# Nanobody replacements at the interface with a bacterial DUF4738 protein

The starting design was a nanobody (VHH) set against the strands and neighbouring loops of a bacterial DUF4738 domain-containing protein.

Target sequence: MKISTCLCLLGFLACLSCKSDAKSGEAERTDLHVVAKPDMQDKSSERMPISDVTTRFRFRGKPCEAQVFRTPDETLPRVKDEEGNEYVDNRITLRITSEGKTLVDRSFTKDNFASVVEPRFLQHSIFEGLVYDTVTSQGVVFAASVSYPQSDLYVPIRLTLTSGGHIAMETEDLLDTYTDGGE

Starting nanobody: DVQLVESGGGLVQPGGSLRLSCAASGFTISTDSVGWFRQAPGKEREFIGAIHRAFPKPFYAVSEWGRFTISRDNSKNTLYLQMNSLRPEDTAVYYCAARVIIDEELGETKDYWGQGTLVTVSS

The two are predicted to dock like this:
Amino acid sequence: MKISTCLCLLGFLACLSCKSDAKSGEAERTDLHVVAKPDMQDKSSERMPISDVTTRFRFRGKPCEAQVFRTPDETLPRVKDEEGNEYVDNRITLRITSEGKTLVDRSFTKDNFASVVEPRFLQHSIFEGLVYDTVTSQGVVFAASVSYPQSDLYVPIRLTLTSGGHIAMETEDLLDTYTDGGE
Amino acid sequence: DVQLVESGGGLVQPGGSLRLSCAASGFTISTDSVGWFRQAPGKEREFIGAIHRAFPKPFYAVSEWGRFTISRDNSKNTLYLQMNSLRPEDTAVYYCAARVIIDEELGETKDYWGQGTLVTVSS
């Protein structure tokens, strides 16, 4: 009985009875997010369009649906290019459902990829995209991209969501770049 | 049968440009990952850039950013590499490669390589 109640965001709304982590993060965000409406304080920054994409696929014989929602997030650190242009970074949420049941409901920012992207590259990038790729016996695969804004310089990241809820990440290698012998 | 055939290599002077083509058959280039590699004499094969099947734009090894451009023409099932401001150290055999989905239910892939086309940058 308590399950839905506990997680009902009441903790989130009610100051996160849970705990400081969310609350202190929210408090920091609240305080530092005295930043007014984006249209007033930051019209000089470039933003990607909002994107809301649904992809249907089958996984382990069951129909599934992935909803990927990308939006500029004004609370994230701005990214500045070498010419001084500023860009708003994105938050991307991923929701996977099957037969009316929610299997995945996750929010990502570029910092979720810090373990697989060089720090300096990540600092100068925005989280550009998250796209359904394929399924494998191990799980459902998505491709993520962190990119220098408005450029072809980006890092593709392979995300594998396993049935156990684990998310594995790795830089997407297209092909084997090393071969034996003199090839 | 999947096949990749590169063309457009040759001798070019430093500072020049060259466009390589890779004609694909046996699969649809727009639905699989395709890319370019090169191997200079005495060196290991190195990645230049690719188009990932999930994204419409190419990505590049950082060292090649700005001089080389990858594109594709889906109506001709062909991948291109435009190389500008060429230098003698760009001399290599250039390979087209693809990672083709061979079993959609299991997500299994197989890698295919072309035979390569030689680019020589020399005065």

All structures here were modelled, and the effects on binding were computed from them, not measured. Numbering is sequential along each chain rather than by an antibody scheme, so any residue above 123 belongs to the target.

CDR2 made much of the interface: R53 formed a salt bridge with target D133, K57 formed another with target E128, and F55 and F59 rested against target Y154. The target's L174 and L175 lay among binder S33, F37, A50 and the base of CDR3. This design was the first reference, meaning the best so far, on which each trial was built and against which it was judged.

## Trial 1: F55→W + F59→K

With F55→W + F59→K, predicted binding was much stronger. The pose shifted, and W55 retained target V131, S145 and Y154 while exchanging A143 and A144 for E128 and G129. K59 still lay against target Y154 and P156, but also reached L174 and hydrogen-bonded to the Y154 backbone. Lysine may suit this spot because its hydrocarbon stem can pack while its tip donates a hydrogen bond. Neither replacement was tested alone, and both entered the reference.

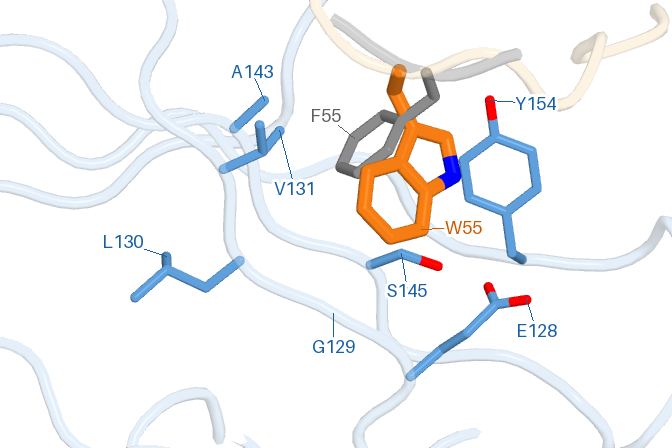
F55→W near target E128, V131 and Y154, with the old side chain gray, the new one orange and target residues blue. Dashes in these pictures mark polar contacts in a single prediction; a bond that most other predictions lack is treated as absent in the text.

## Trial 2: A54→W + A98→V

A54→W + A98→V was predicted to be severely damaging. Binder A54 had sat against target D133, while A98 only grazed L175. The variant could not be placed reliably, so crowding by the tryptophan is only a plausible guess.

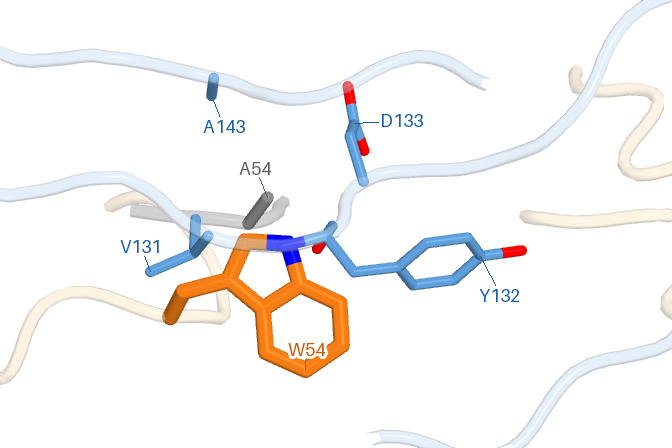
A54→W beside target V131, Y132, D133 and A143.

## Trial 3: R53→K + W55→T + E104→Y

Predicted binding became far weaker with R53→K + W55→T + E104→Y, and no trustworthy pose emerged. Threonine probably could not cover the strand surface that W55 had occupied, and lysine, though still positive, may have paired differently with target D133. Binder E104 had been peripheral.

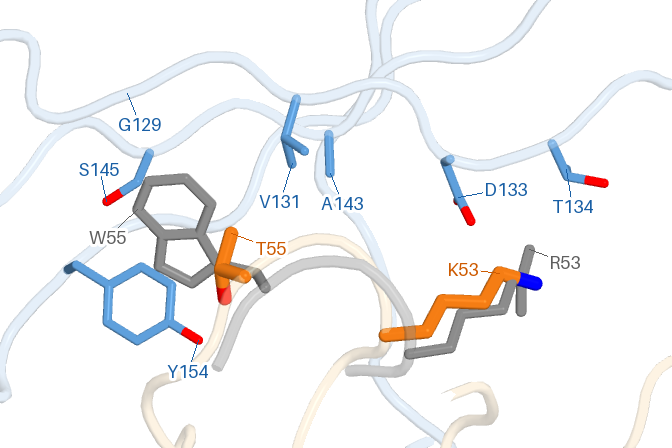
W55→T and R53→K, overlaid on the earlier pose, near target V131, D133 and Y154.

## Trial 4: H52→M + A98→I

H52→M + A98→I made predicted binding much weaker. In the reference, H52 hydrogen-bonded to target D133 and touched E172 and L174. Methionine would be a poor partner for those acidic residues, although the variant's placement was uncertain and a bulkier residue 98 could also have been responsible.

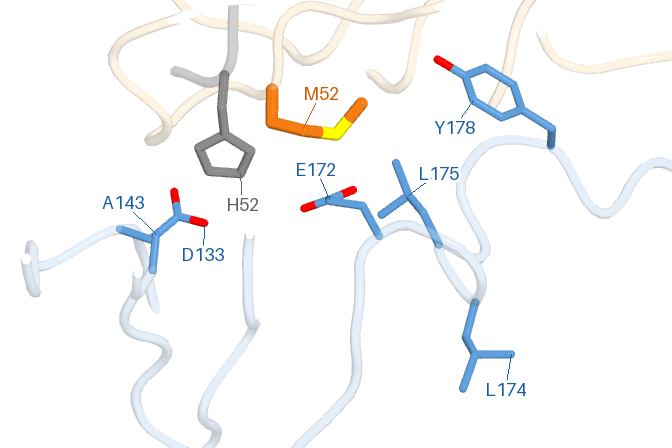
H52→M among target D133, E172 and L174.

## Trial 5: P58→A + K59→F

For P58→A + K59→F, predicted binding was far weaker. The restored phenylalanine met target Y154 and P156 but lacked lysine's backbone hydrogen bond and its contact with L174. The pose moved, and W55 lost target Y154. This suggests a real role for K59, though removing proline may also have loosened CDR2.

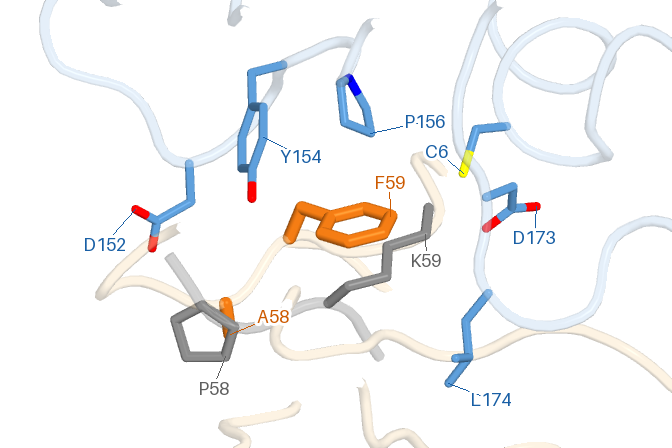
K59→F and P58→A near target D152, Y154, P156 and L174.

## Trial 6: S33→F + G107→Q

The pair S33→F + G107→Q was predicted to be highly damaging. Binder S33 had only brushed target L175, and G107 had skirted T134 to T136. With no dependable model of the variant, the cause stayed open, but either small residue may have occupied a space too tight for its replacement.

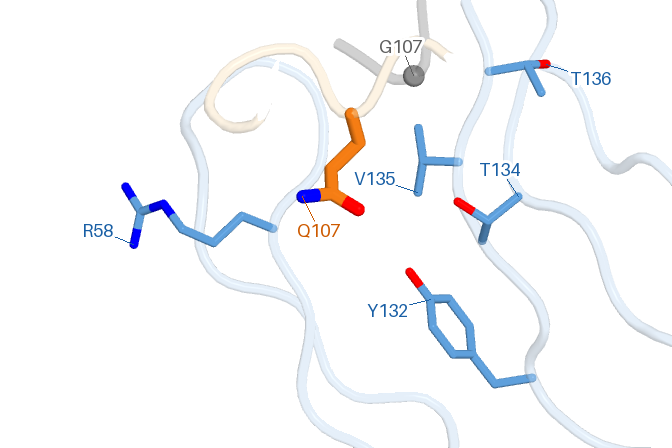
G107→Q beside target T134, V135 and T136.

## Trial 7: S33→T + E104→R + L106→T

S33→T + E104→R + L106→T was predicted to be advantageous, and all three were carried forward. T33 settled against target L174 and L175, plausibly because its extra methyl group suited the leucines. R104 and T106 stayed in marginal contact around target V135, and binder R53 was no longer close to the like-charged target R158. The new packing is an attractive explanation, but it was not isolated.

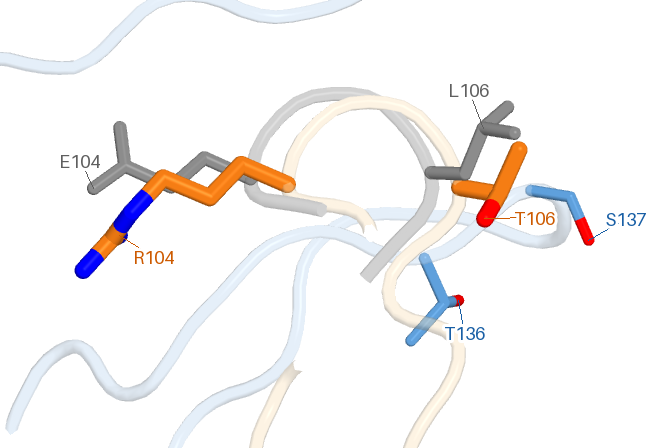
L106→T and E104→R with target T136 and S137.

## Trial 8: A50→V + R53→G + R104→K

Much weaker predicted binding followed A50→V + R53→G + R104→K. V50 kept its contact with target L174 and K104 remained peripheral, but glycine gave up the salt bridge to target D133. As the binder shifted, H52 also lost target E172 and L174. New contacts elsewhere apparently did not compensate.

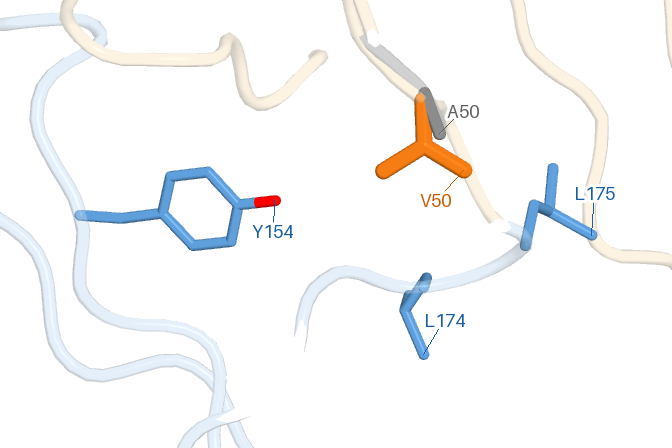
A50→V near target Y154, L174 and L175, with the old binder overlaid on the new pose.

## Trial 9: T33→F + R53→T + I101→H

With T33→F + R53→T + I101→H, predicted binding was far weaker, and the complex could not be modelled with confidence. Threonine removed the charge that had paired with target D133, while phenylalanine may have overfilled the space beside target L174 and L175. Binder I101 had made little contact.

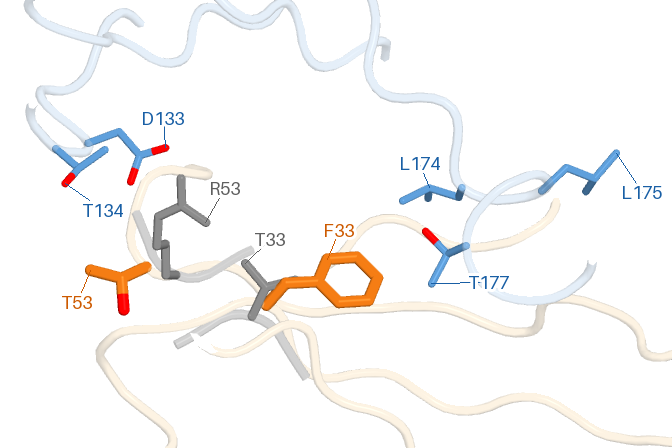
T33→F and R53→T near target D133, L174 and L175.

## Trial 10: W55→L + K57→L + E105→S

W55→L + K57→L + E105→S was predicted to be very damaging. L57 preserved the main-chain hydrogen bond to target Y154, but lost the salt bridge to E128 and the hydrogen bonds to S147 and the S151 backbone, none of which a hydrocarbon side chain can supply. L55 covered a different patch, at target A143, Y154 and P156. A new backbone bond between S105 and target S137 was evidently too little in return.

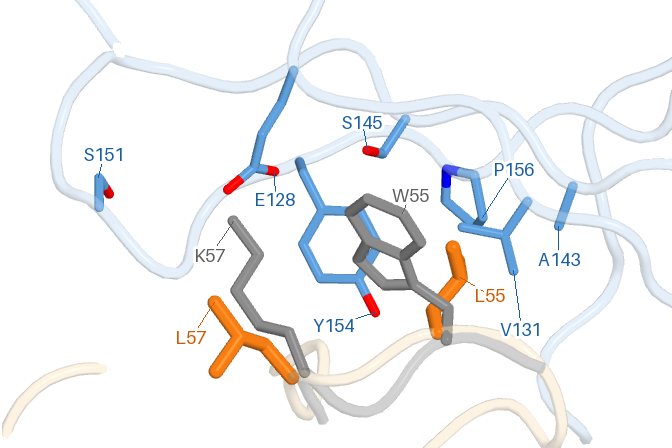
W55→L and K57→L among target E128, S145, S151 and Y154.

## Trial 11: W55→L + K57→P

Predicted binding was much weaker after W55→L + K57→P. Proline has neither lysine's charge nor a backbone NH, and P57 made no lasting contact. In the altered pose, L55 was off target Y154, and K59 took over the salt bridge to target E128 while losing its hydrogen bond to Y154. The CDR2 contacts thus seemed to depend on one another.

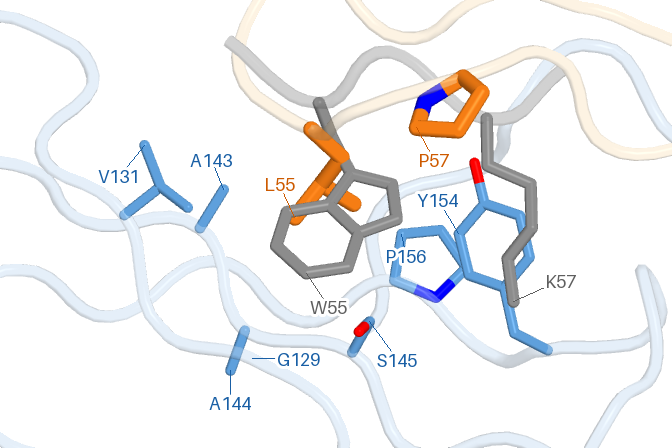
W55→L and K57→P near target V131, A143, S145 and Y154.

## Trial 12: D32→N + D111→H

D32→N + D111→H gave stronger predicted binding and became the reference. H111 leaned on target L175, where aspartate had made no stable contact, while residue 32 stayed off the interface. Binder A50 also gained L175, and R99 traded a salt bridge with target D173 for a hydrogen bond to the L174 backbone. Better enclosure of L175 may have helped, as may shedding negative charge opposite an acidic site.

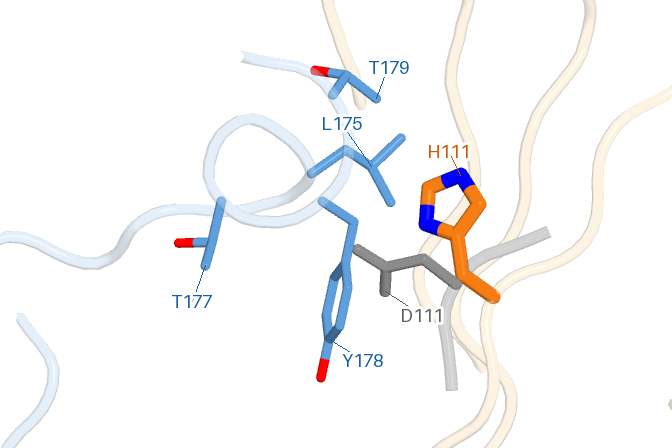
D111→H beside target L175, T177, Y178 and T179.

## Trial 13: G35→T + A97→L

G35→T + A97→L was predicted to be damaging. Both original residues had lightly touched target L175, yet neither larger one held a contact. Binder T33 lost both target leucines and F37 lost L175, although F47 gained L174. The added bulk seemed to disturb the seat for L175 instead of tightening it.

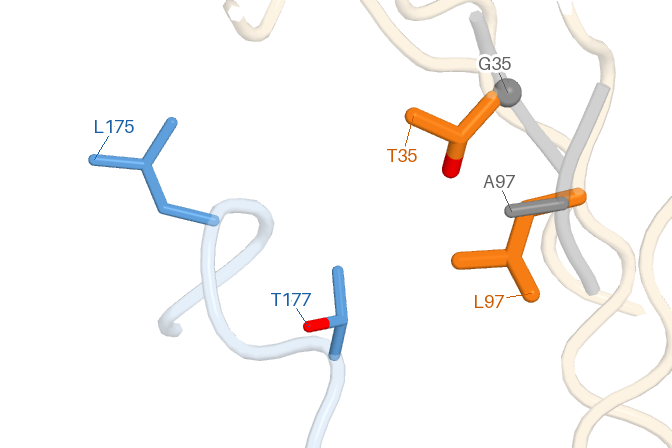
A97→L and G35→T near target L175 and T177.

## Trial 14: A54→R + W55→S + A98→Q

A54→R + W55→S + A98→Q left predicted binding far weaker, with no reliable pose to inspect. Arginine beside target D133 might look complementary, but it could have been too large, and serine offered little of tryptophan's packing surface. Neither effect could be separated from the change at binder position 98.

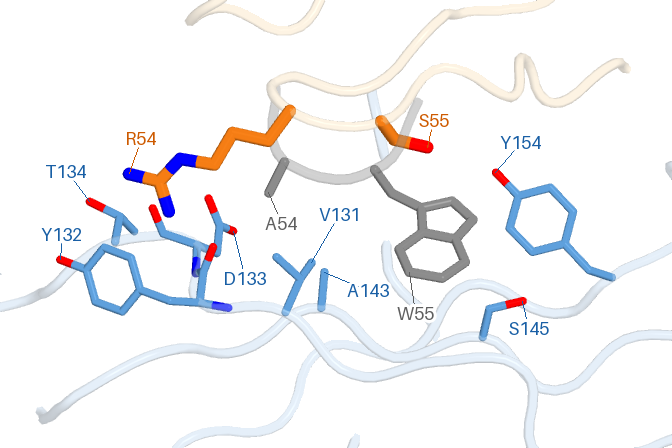
W55→S and A54→R, overlaid on the earlier pose, near target V131, D133 and Y154.

## Trial 15: A50→W + P58→M

The combination A50→W + P58→M was predicted to be strongly damaging. W50 reached target Y154 and P156 and kept L174, while M58 hardly engaged. The binder moved, however, losing the packing of T33 on target L175, H52 on L174 and R53 on D133. The large ring probably won its contacts at its neighbours' expense.

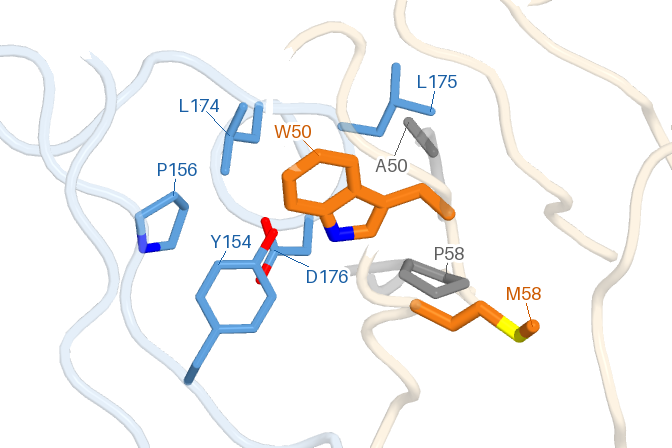
A50→W and P58→M near target Y154, P156, L174 and L175.

## Trial 16: A54→M + R99→N

Predicted binding was weaker with A54→M + R99→N. M54 added contacts with target V131 and A143, but neighbouring W55 lost target E128. The shorter N99 no longer hydrogen-bonded to the backbone of target D173 and L174, and a backbone bond between T106 and target S137 also disappeared. These losses may have outweighed the extra packing.

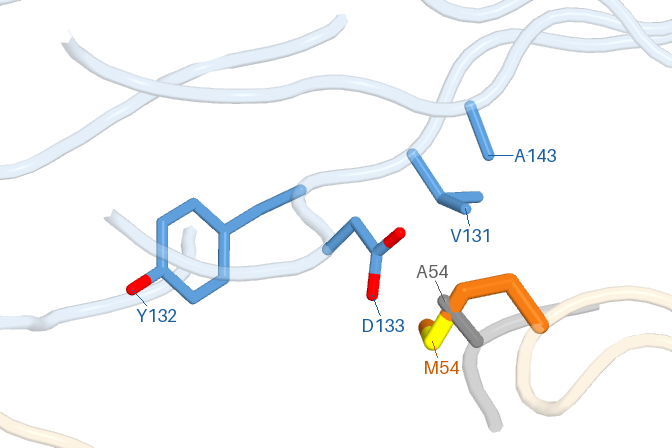
A54→M beside target V131, Y132, D133 and A143.

## Trial 17: R99→K + I101→L

R99→K + I101→L was predicted to be tolerated, with no clear gain, so the reference stayed. K99 kept the hydrogen bond to the target L174 backbone but not to D173, and L101 grazed target T134 as before. Binder H111 and W113 picked up contacts with target T179. A long, positive donor may be enough at position 99.

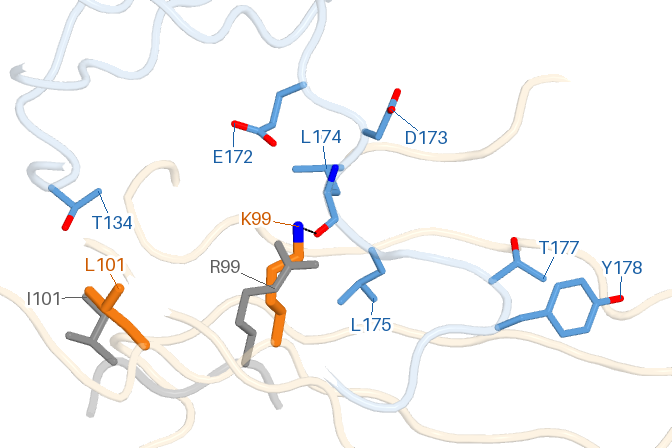
R99→K and I101→L near target T134, D173 and L174.

## Trial 18: E105→F + G107→K

E105→F + G107→K resulted in weaker predicted binding. F105 found no stable partner, K107 only skimmed target T134 to T136, and T106 between them lost its backbone hydrogen bond to target S137. The replacements may have changed the shape of CDR3 without adding anything useful.

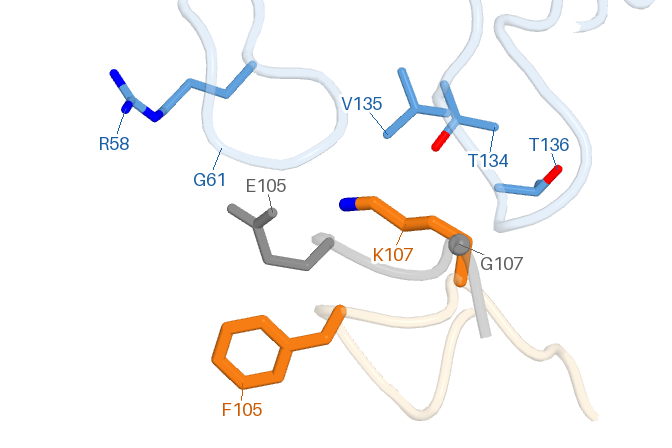
G107→K and E105→F near target R58, T134, V135 and T136.

## The resulting design

The best design overall came from trial 12 and carried D32→N + S33→T + F55→W + F59→K + E104→R + L106→T + D111→H. Its predicted binding was much stronger than that of the start, and its interface was modelled with confidence.

Final nanobody: DVQLVESGGGLVQPGGSLRLSCAASGFTISTNTVGWFRQAPGKEREFIGAIHRAWPKPKYAVSEWGRFTISRDNSKNTLYLQMNSLRPEDTAVYYCAARVIIDRETGETKHYWGQGTLVTVSS

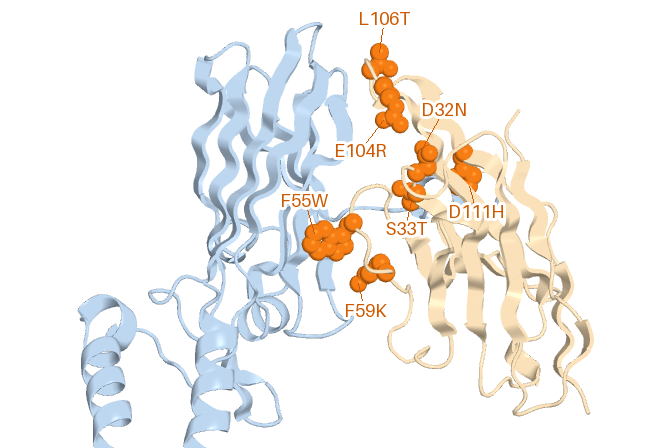
The whole final complex, with the target pale blue, the binder pale orange and side chains that differ from the start as orange spheres.

## What this target wants from a binder

The predictions favored a CDR2 that combined broad packing with well-placed charges. That meant tryptophan at 55 over target V131, S145 and Y154, R53 paired with target D133, K57 bonded to target E128, S147 and S151, and K59 reaching the target Y154 backbone. H52 lay between target E172 and L174.

Around target L174 and L175, they favored small side chains at binder 33 and 50, rings at 37, 47 and 111, and arginine or lysine at 99 to bond to the target backbone. Further along CDR3, the backbone bond from T106 to target S137 seemed worth preserving.

They disfavored variants that shrank W55, removed the positive charges of CDR2, put large side chains at 33, 50 or 54, or enlarged 35, 97, 98 or 107. Every trial combined replacements, so these preferences for individual positions remain inferences.